Designing a minibinder against a Stephania Bet v I/Major latex protein

The target was a Bet v I/Major latex protein domain-containing protein from Stephania.

Target sequence: MAQIHRLQVETEVKSSAAKFYNMVRNNMPDLTKVFPECYKNIEVVEGNGRSVGSVMLWKYVVVSPKVLATKEKIEVIDDKSRSITYKVIEGEIMDIYRSFSLKIQVYEKSGGGSLVKWFVEFEKANDAVPSPNHFMNLLDMASKKLDAYLIKA

Starting binder sequence: MSKSESDLEDLLEAIRSEIRNPELRRAAMAAYDYFRDRIEEAEREGGEDTPEESRLAMILYLLIADAIQLQETGDPEEFRRRVRAAAG

In silico complex, binder last:
Amino acid sequence: MAQIHRLQVETEVKSSAAKFYNMVRNNMPDLTKVFPECYKNIEVVEGNGRSVGSVMLWKYVVVSPKVLATKEKIEVIDDKSRSITYKVIEGEIMDIYRSFSLKIQVYEKSGGGSLVKWFVEFEKANDAVPSPNHFMNLLDMASKKLDAYLIKA
Amino acid sequence: MSKSESDLEDLLEAIRSEIRNPELRRAAMAAYDYFRDRIEEAEREGGEDTPEESRLAMILYLLIADAIQLQETGDPEEFRRRVRAAAG
């Protein structure tokens, strides 16, 4: 019987919630400039890249030199709560995960800055499959890199 | 050279060049040896690029990624627990 597992990571950032969310919402391909040692290519392969149903192809490195690829579909956008949900529909990780989805939510903090939360839900293909701890760390690192880029801009 | 052979060579180099903690590197090498043997066995039984081979290769890849990340904390026993769980 398959079980849905859940992990989350929180990253405190200096950028305002509006600024951080706008980058994710509208300029996510720029992550290849922000974190080029990891993100090699991000492109729209279906839709316009900014609406529900759009599919993005991500090419990224976790252990050099192998480049992994995923196609991620935008499932939900809630601009009021600054939240986006993505579903992985294709990629090497689907060899070991039966399902894999991500959600970002950006909270404004009193006194300035933001709290960025990433939620991952997944089903393992079998009990031997490890949890995606590396991916949670990647999301934390990406959030920090993006914040640093936004502060300089 | 098959995709698995190329990937295994890359992972071996990553273990040697990116894991500096000696105990963790030993544990990562043990995991590499175990999964390499399972991958080669899967290839003998079902040929190259089977679903079982791909799954084993991805599991090993993620374990090595974990080892690289854990070296900052210096926790080889946590890594060994993850390897044991993945090996069954």
């Amino acid at each position: 019987m398959a079980q849905i597992h859940r992990l989350q990571v929180e990253t405190e950032v200096k950028s305002s919630a509006a600024k951080f969310y706008n980058m994710v919402r509208n300029n996510m391909p720029d992550l290849t400039k922000v974190f080029p040692e990891c993100y090699k290519n991000i492109e729209v392969v279906e839709g316009n890249g900014r609406s529900v149903g759009s599919v993005m192809l991500w090419k990224y490195v976790v252990v050099s030199p192998k480049v992994l690829a995923t196609k991620e579909k935008i499932e939900v956008i809630d601009d009021k709560s600054r939240s986006i949900t993505y579903k992985v529909i294709e990629g090497e990780i689907m060899d070991i995960y039966r399902s894999f989805s991500l959600k970002i939510q950006v909270y404004e903090k009193s006194g300035g800055g933001s709290l960025v939360k990433w939620f991952v839900e997944f089903e393992k293909a079998n009990d031997a499959v490890p949890s995606p701890n590396h991916f949670m760390n990647l999301l934390d690192m990406a959030s920090k890199k993006l914040d640093a880029y936004l502060i300089k801009a | 050279m098959s995709k698995s052979e190329s990937d295994l060579e890359d992972l071996l180099e990553a273990i040697r060049s990116e894991i500096r903690n000696p105990e963790l590197r030993r544990a990562a090498m043990a995991a590499y040896d175990y999964f390499r043997d399972r991958i080669e066995e899967a290839e003998r039984e079902g040929g190259e690029d089977t679903p079982e081979e791909s799954r084993l290769a991805m599991i090993l890849y993620l374990l090595i990624a974990d080892a690289i990340q854990l070296q900052e904390t210096g926790d080889p026993e946590e890594f060994r627990r993850r390897v044991r769980a993945a090996a069954g």

All structures, and all verdicts on whether binding rose, fell or held, were computed rather than measured.

For p.Arg55Asn+p.Asp66Tyr, the model expected binding to fall sharply. In the binder's third helix, Arg55 had rested against target Ile96, which the shorter asparagine only grazed. Tyr66 reached target Asn133, but put a bulky ring in place of a small acid. Either replacement could have been responsible.

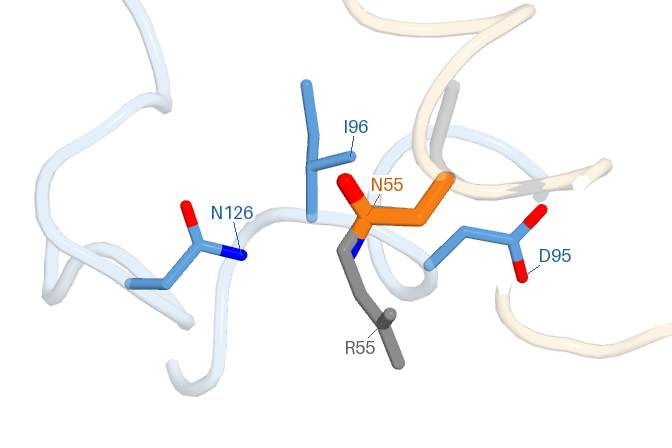
Binder p.Arg55Asn beside target Asp95, Ile96 and Asn126, with the old side chain gray, the new one orange and target residues blue. The close-ups each come from a single predicted structure, whose polar contacts are dashed; the text counts only contacts that most of the models share.

With p.Ile59Lys+p.Ala85Arg, predicted affinity dropped far below that of the running best, still the starting binder. Ile59, in the third helix, had covered target Val129 and Pro130, while lysine kept only Pro130. Position 85, in the fourth helix, stayed peripheral, so a charge on that nonpolar target loop seemed the likelier problem.

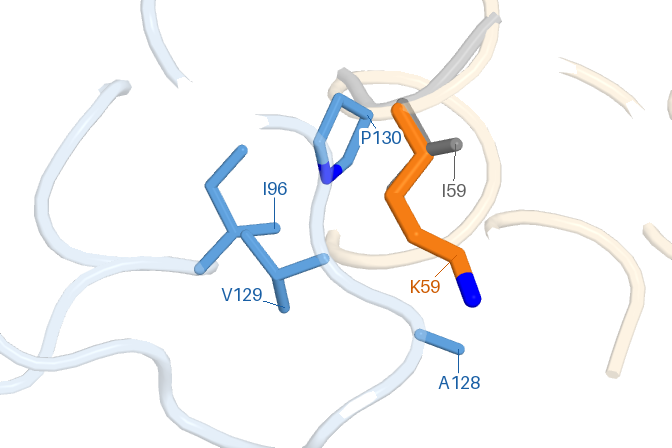
Binder p.Ile59Lys with target Ile96, Ala128, Val129 and Pro130.

The p.Ile59Ala+p.Tyr61Phe variant was predicted to lose much of its affinity. Ala59 fell short of target Val129. Phe61, also in the third helix, preserved the ring's packing against target Val62, Val63, Lys66 and Leu68, but lacked tyrosine's hydrogen bonds to the backbone of the two valines. The two losses could not be separated here.

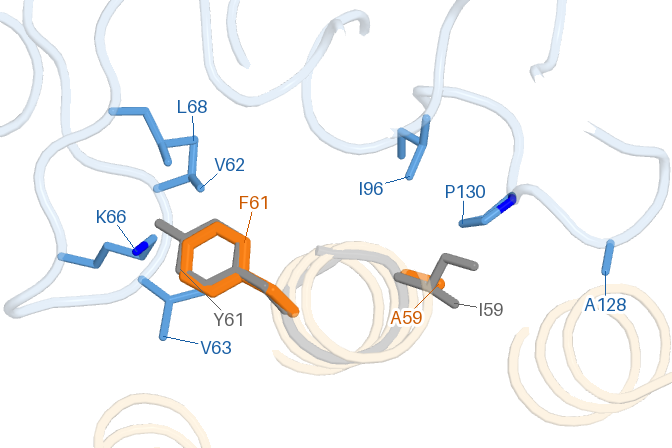
Binder p.Ile59Ala+p.Tyr61Phe amid target Val62, Val63, Lys66, Leu68, Ile96 and Pro130.

For modelled binding, p.Tyr61Arg+p.Leu62Val was inconsequential. Arg61 gave up target Lys66 and Leu68, but still lay along Val62 and Val63 and hydrogen-bonded to the Val62 backbone and Ser64. The binder's smaller Val62 kept target Pro130 and His134 while releasing Ile96. Binder Asp7 traded its salt bridge with target Lys66 for a hydrogen bond to Ser64, so gains and losses may have balanced.

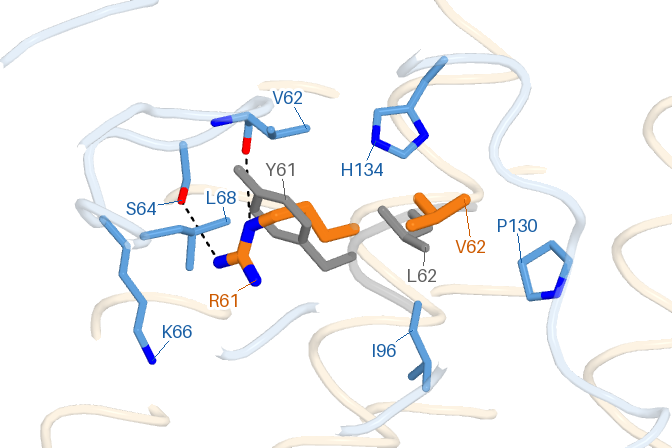
Binder p.Tyr61Arg+p.Leu62Val amid target Val62, Ser64, Lys66, Leu68, Ile96, Pro130 and His134.

For p.Met58Phe+p.Ala65Ile, the model expected a steep fall in binding, and could not place the binder reliably. Met58 had lain against target Glu92 and Ile96, with Ala65 just short of target Val62, Val63 and His134. Two bulkier side chains on the third helix might have kept it from seating, though there were no trustworthy contacts to check.

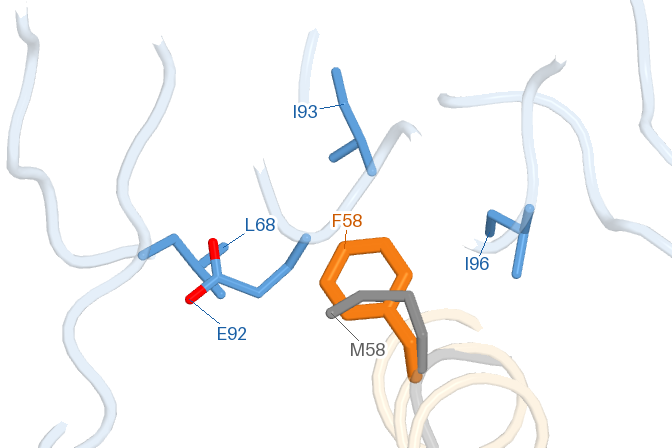
Binder p.Met58Phe with target Leu68, Glu92, Ile93 and Ile96.

With p.Met58Ile+p.Arg82Thr, predicted affinity diminished versus the running best. The branched Ile58 kept target Ile96 but exchanged Glu92 for Leu68, and binder Ile59 took over from Leu62 against Ile96. In the fourth helix, Thr82 lost arginine's contact with target Asn133. Long, flexible side chains may have suited either site better.

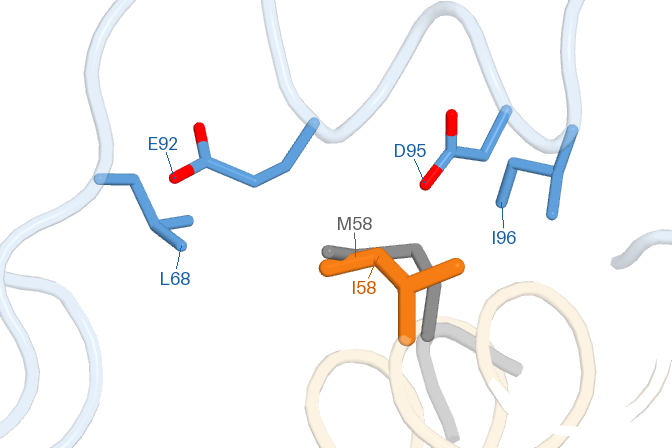
Binder p.Met58Ile with target Leu68, Glu92, Asp95 and Ile96.

The p.Arg55Ala+p.Leu62Val variant was predicted to gain affinity, and became the running best. Both shorter side chains drew back from target Ile96, with binder Val62 still touching Pro130 and His134. Binder Gln69 also lost its hydrogen bond to the target His134 backbone. These losses did not explain the gain, though relief of crowding was possible. Evidently Arg55 was dispensable, which pointed to the incoming asparagine or tyrosine in the first design.

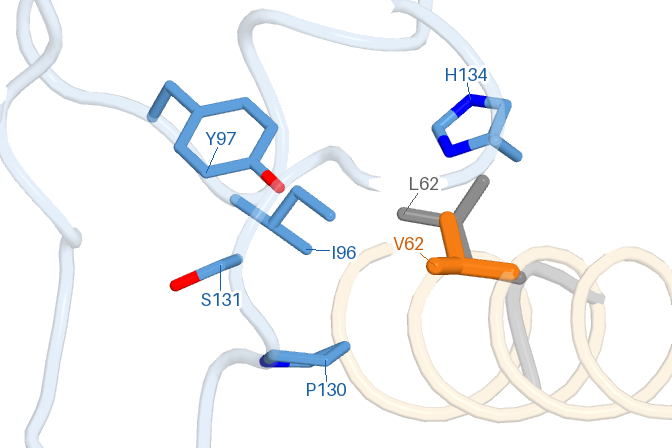
Binder p.Leu62Val with target Ile96, Tyr97, Pro130, Ser131 and His134.

For predicted binding, p.Asp10Phe+p.Gln69Leu made little difference. Phe10, in the first helix, spread from target Pro65 onto Val63 and Lys66, while binder Asp7 stopped packing against that lysine. Leu69, in the third helix, added target Val62 to glutamine's contacts with His134 and Asn137. The extra hydrophobic contact brought no evident benefit.

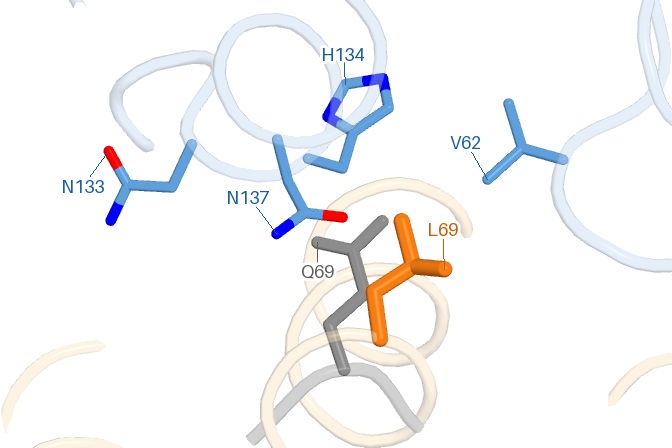
Binder p.Gln69Leu with target Val62, Asn133, His134 and Asn137.

For p.Ile64Val+p.Gln69Met, the model expected binding to hold. Val64, in the third helix, met target Val63, which isoleucine had not consistently touched. Met69 lay against target His134 and Asn137 just as glutamine had, again suggesting that this site needed no amide.

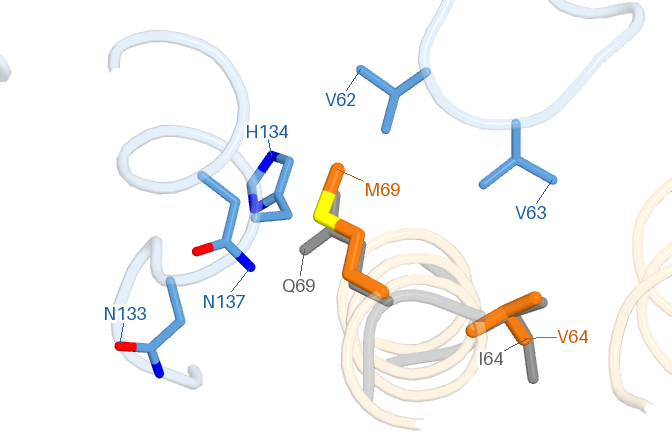
Binder p.Ile64Val+p.Gln69Met with target Val62, Val63, Asn133, His134 and Asn137.

With p.Ile59Val+p.Tyr61Phe, predicted affinity was retained from the running best. Val59 kept target Pro130 but lost Ile96 and Val129, and Phe61 again preserved the packing without the hydrogen bonds. This cast suspicion on Ala59 in the earlier pairing, although the background had since changed. Valine and alanine both touched only Pro130, so any difference probably lay in hydrophobic bulk.

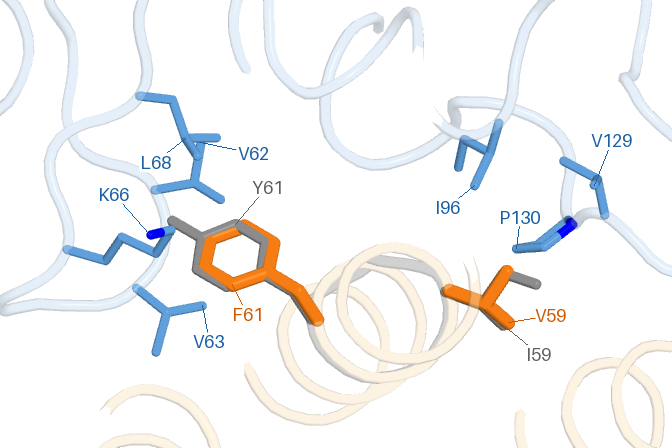
Binder p.Ile59Val+p.Tyr61Phe amid target Val62, Val63, Lys66, Leu68, Ile96, Val129 and Pro130.

The p.Tyr61Glu+p.Val62Phe variant was predicted to lose affinity. Glu61 hydrogen-bonded to the target loop at Val63 and Ser64, but no longer packed against Lys66 or Leu68. Phe62 left target Pro130 and His134 for Val62, Ile96 and Tyr97. Abandoning the site that leucine and valine had both filled may have been costly, as may desolvating the glutamate.

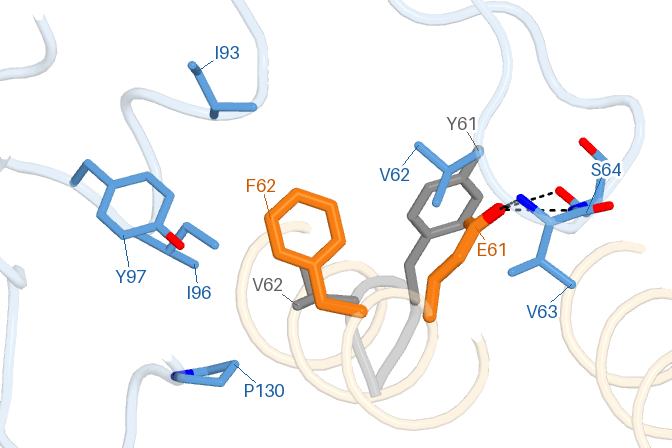
Binder p.Tyr61Glu+p.Val62Phe amid target Val62, Val63, Ser64, Ile96, Tyr97 and Pro130.

For modelled binding, p.Ser54Arg+p.Pro76Val was beneficial, and both replacements were carried into a new running best. Ser54, in the third helix, had only brushed target Asp95, whereas arginine reached across to pack against it and form a salt bridge. Position 76, in the fourth helix, had no consistent target contact before or after. The charge pair was the likelier cause, though an effect of Val76 on the fold remained possible.

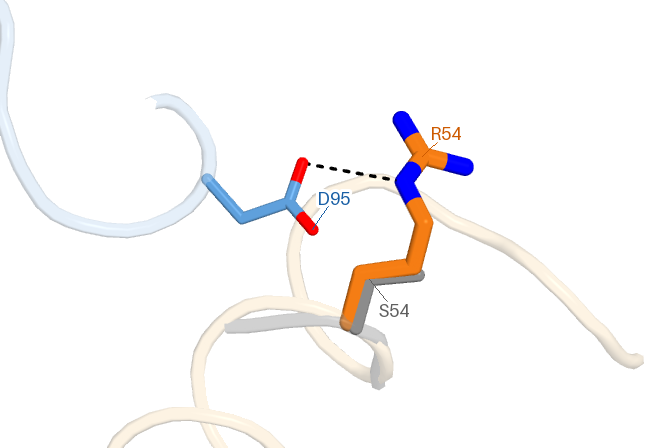
Binder p.Ser54Arg beside target Asp95.

For p.Arg54Pro+p.Arg82Asp, the model expected binding to fall. Pro54 still touched target Asp95 but could not form the salt bridge, and proline tends to disturb a helix. Asp82 lost contact with target Asn133. Each arginine had served the interface, so either loss could have mattered.

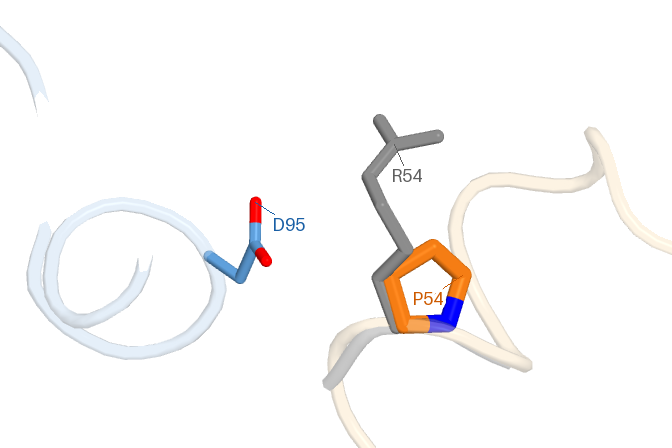
Binder p.Arg54Pro beside target Asp95.

With p.Asp7Phe+p.Ala65Leu, predicted affinity fell far below the running best. Phe7, in the first helix, touched target Lys66 without aspartate's salt bridge. Ala65 had sat against target His134, and leucine also pressed onto Val62 and Val63, while binder Tyr61 lost both backbone hydrogen bonds and its packing against target Val62. Since those bonds and the salt bridge had been lost before at little net cost, I suspected crowding, as with Ile65.

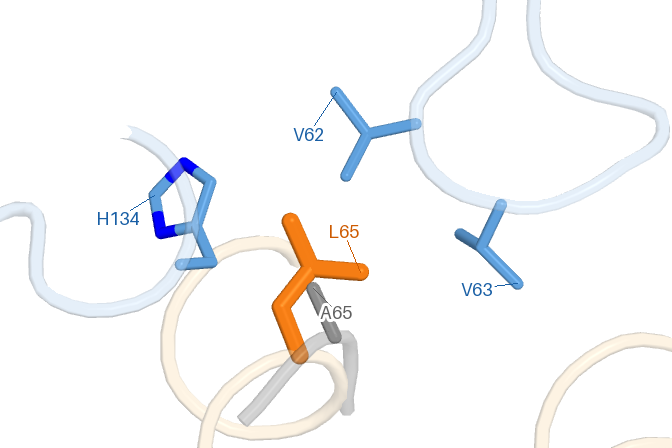
Binder p.Ala65Leu with target Val62, Val63 and His134.

The p.Asp10Asn+p.Ala85Glu variant was predicted to keep the affinity of the running best. Asn10 rested on target Pro65 as aspartate had, and Glu85 only skimmed target Asp127 and Ala128. Charge seemed to matter little at these edges of the interface.

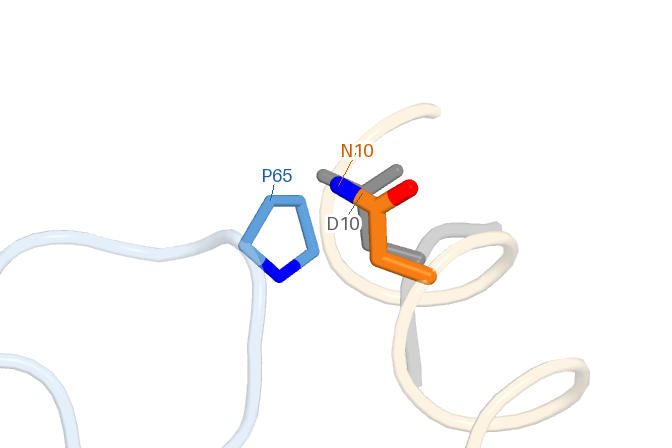
Binder p.Asp10Asn beside target Pro65.

For predicted binding, p.Asp10Glu+p.Tyr61Arg was essentially neutral. Glu10 stayed on target Pro65. Arg61 kept its packing and backbone hydrogen bond at target Val63, but lost Val62 and Leu68 and brought a positive charge near Lys66. New contacts from binder Met58 to target Leu68, and binder Ile64 to target Val63, may have compensated.

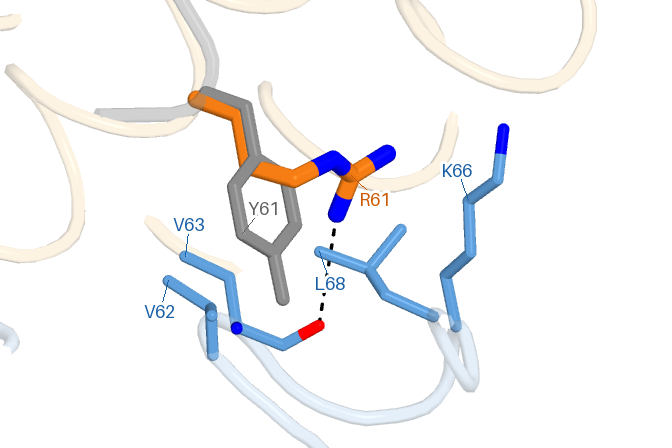
Binder p.Tyr61Arg with target Val62, Val63, Lys66 and Leu68.

For p.Ile64Val+p.Ile68Ala, the model expected binding to stay about level. Position 64 only grazed target Val63 with either side chain, and Ala68, a helical turn further on, largely gave up isoleucine's contact with it. The binder's first helix may have made up the difference, with Ala14 and Glu18 meeting target Val63 and Glu13 meeting Pro65.

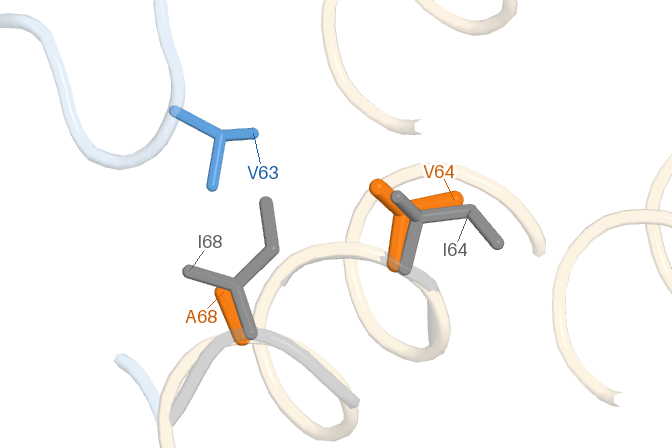
Binder p.Ile64Val+p.Ile68Ala beside target Val63.

With p.Glu18Leu+p.Arg54Pro, predicted affinity diminished greatly versus the running best. Leu18, in the first helix, made only glancing contact with target Val63 and Ser64, while Pro54 again forfeited the salt bridge to target Asp95. That recurring loss implicated position 54, but the contacts did not explain the larger drop this time.

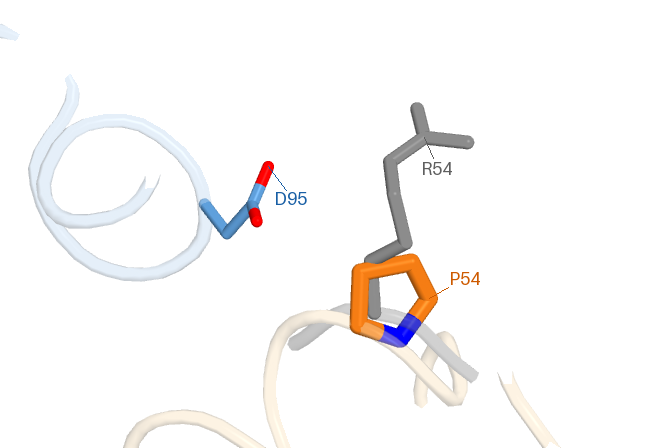
Binder p.Arg54Pro next to target Asp95.

The best design overall carried p.Ser54Arg+p.Arg55Ala+p.Leu62Val+p.Pro76Val. It had a confidently modelled interface and was predicted to bind better than the starting binder.

Final binder sequence: MSKSESDLEDLLEAIRSEIRNPELRRAAMAAYDYFRDRIEEAEREGGEDTPEERALAMILYVLIADAIQLQETGDVEEFRRRVRAAAG

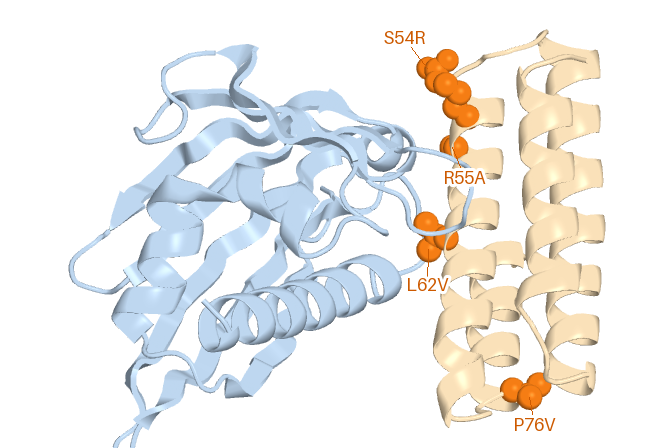
The final complex, with the target pale blue, the binder pale orange and side chains that differ from the start as orange spheres.

Because replacements always came in pairs, the preferences of individual positions remained inferences. The predictions favored a third helix carrying a largely nonpolar face, with arginine at 54 to pair with target Asp95 and alanine at 55. Along that face they favored methionine at 58 against target Glu92, Ile93 and Ile96, isoleucine or valine at 59 on target Pro130, valine at 62 against target Pro130 and His134, and a small alanine at 65. Position 61 suited tyrosine, phenylalanine or arginine, each large enough to lie along the target loop around Val63.

At the margins, the favored design kept Asp7 paired with target Lys66 and Arg82 against target Asn133, while binder positions 10, 64, 68, 69 and 85 tolerated change without predicted gain. The predictions argued against proline at 54, phenylalanine or isoleucine at 58, lysine or alanine at 59, glutamate at 61 combined with phenylalanine at 62, shortening Arg82, and especially added bulk at 65.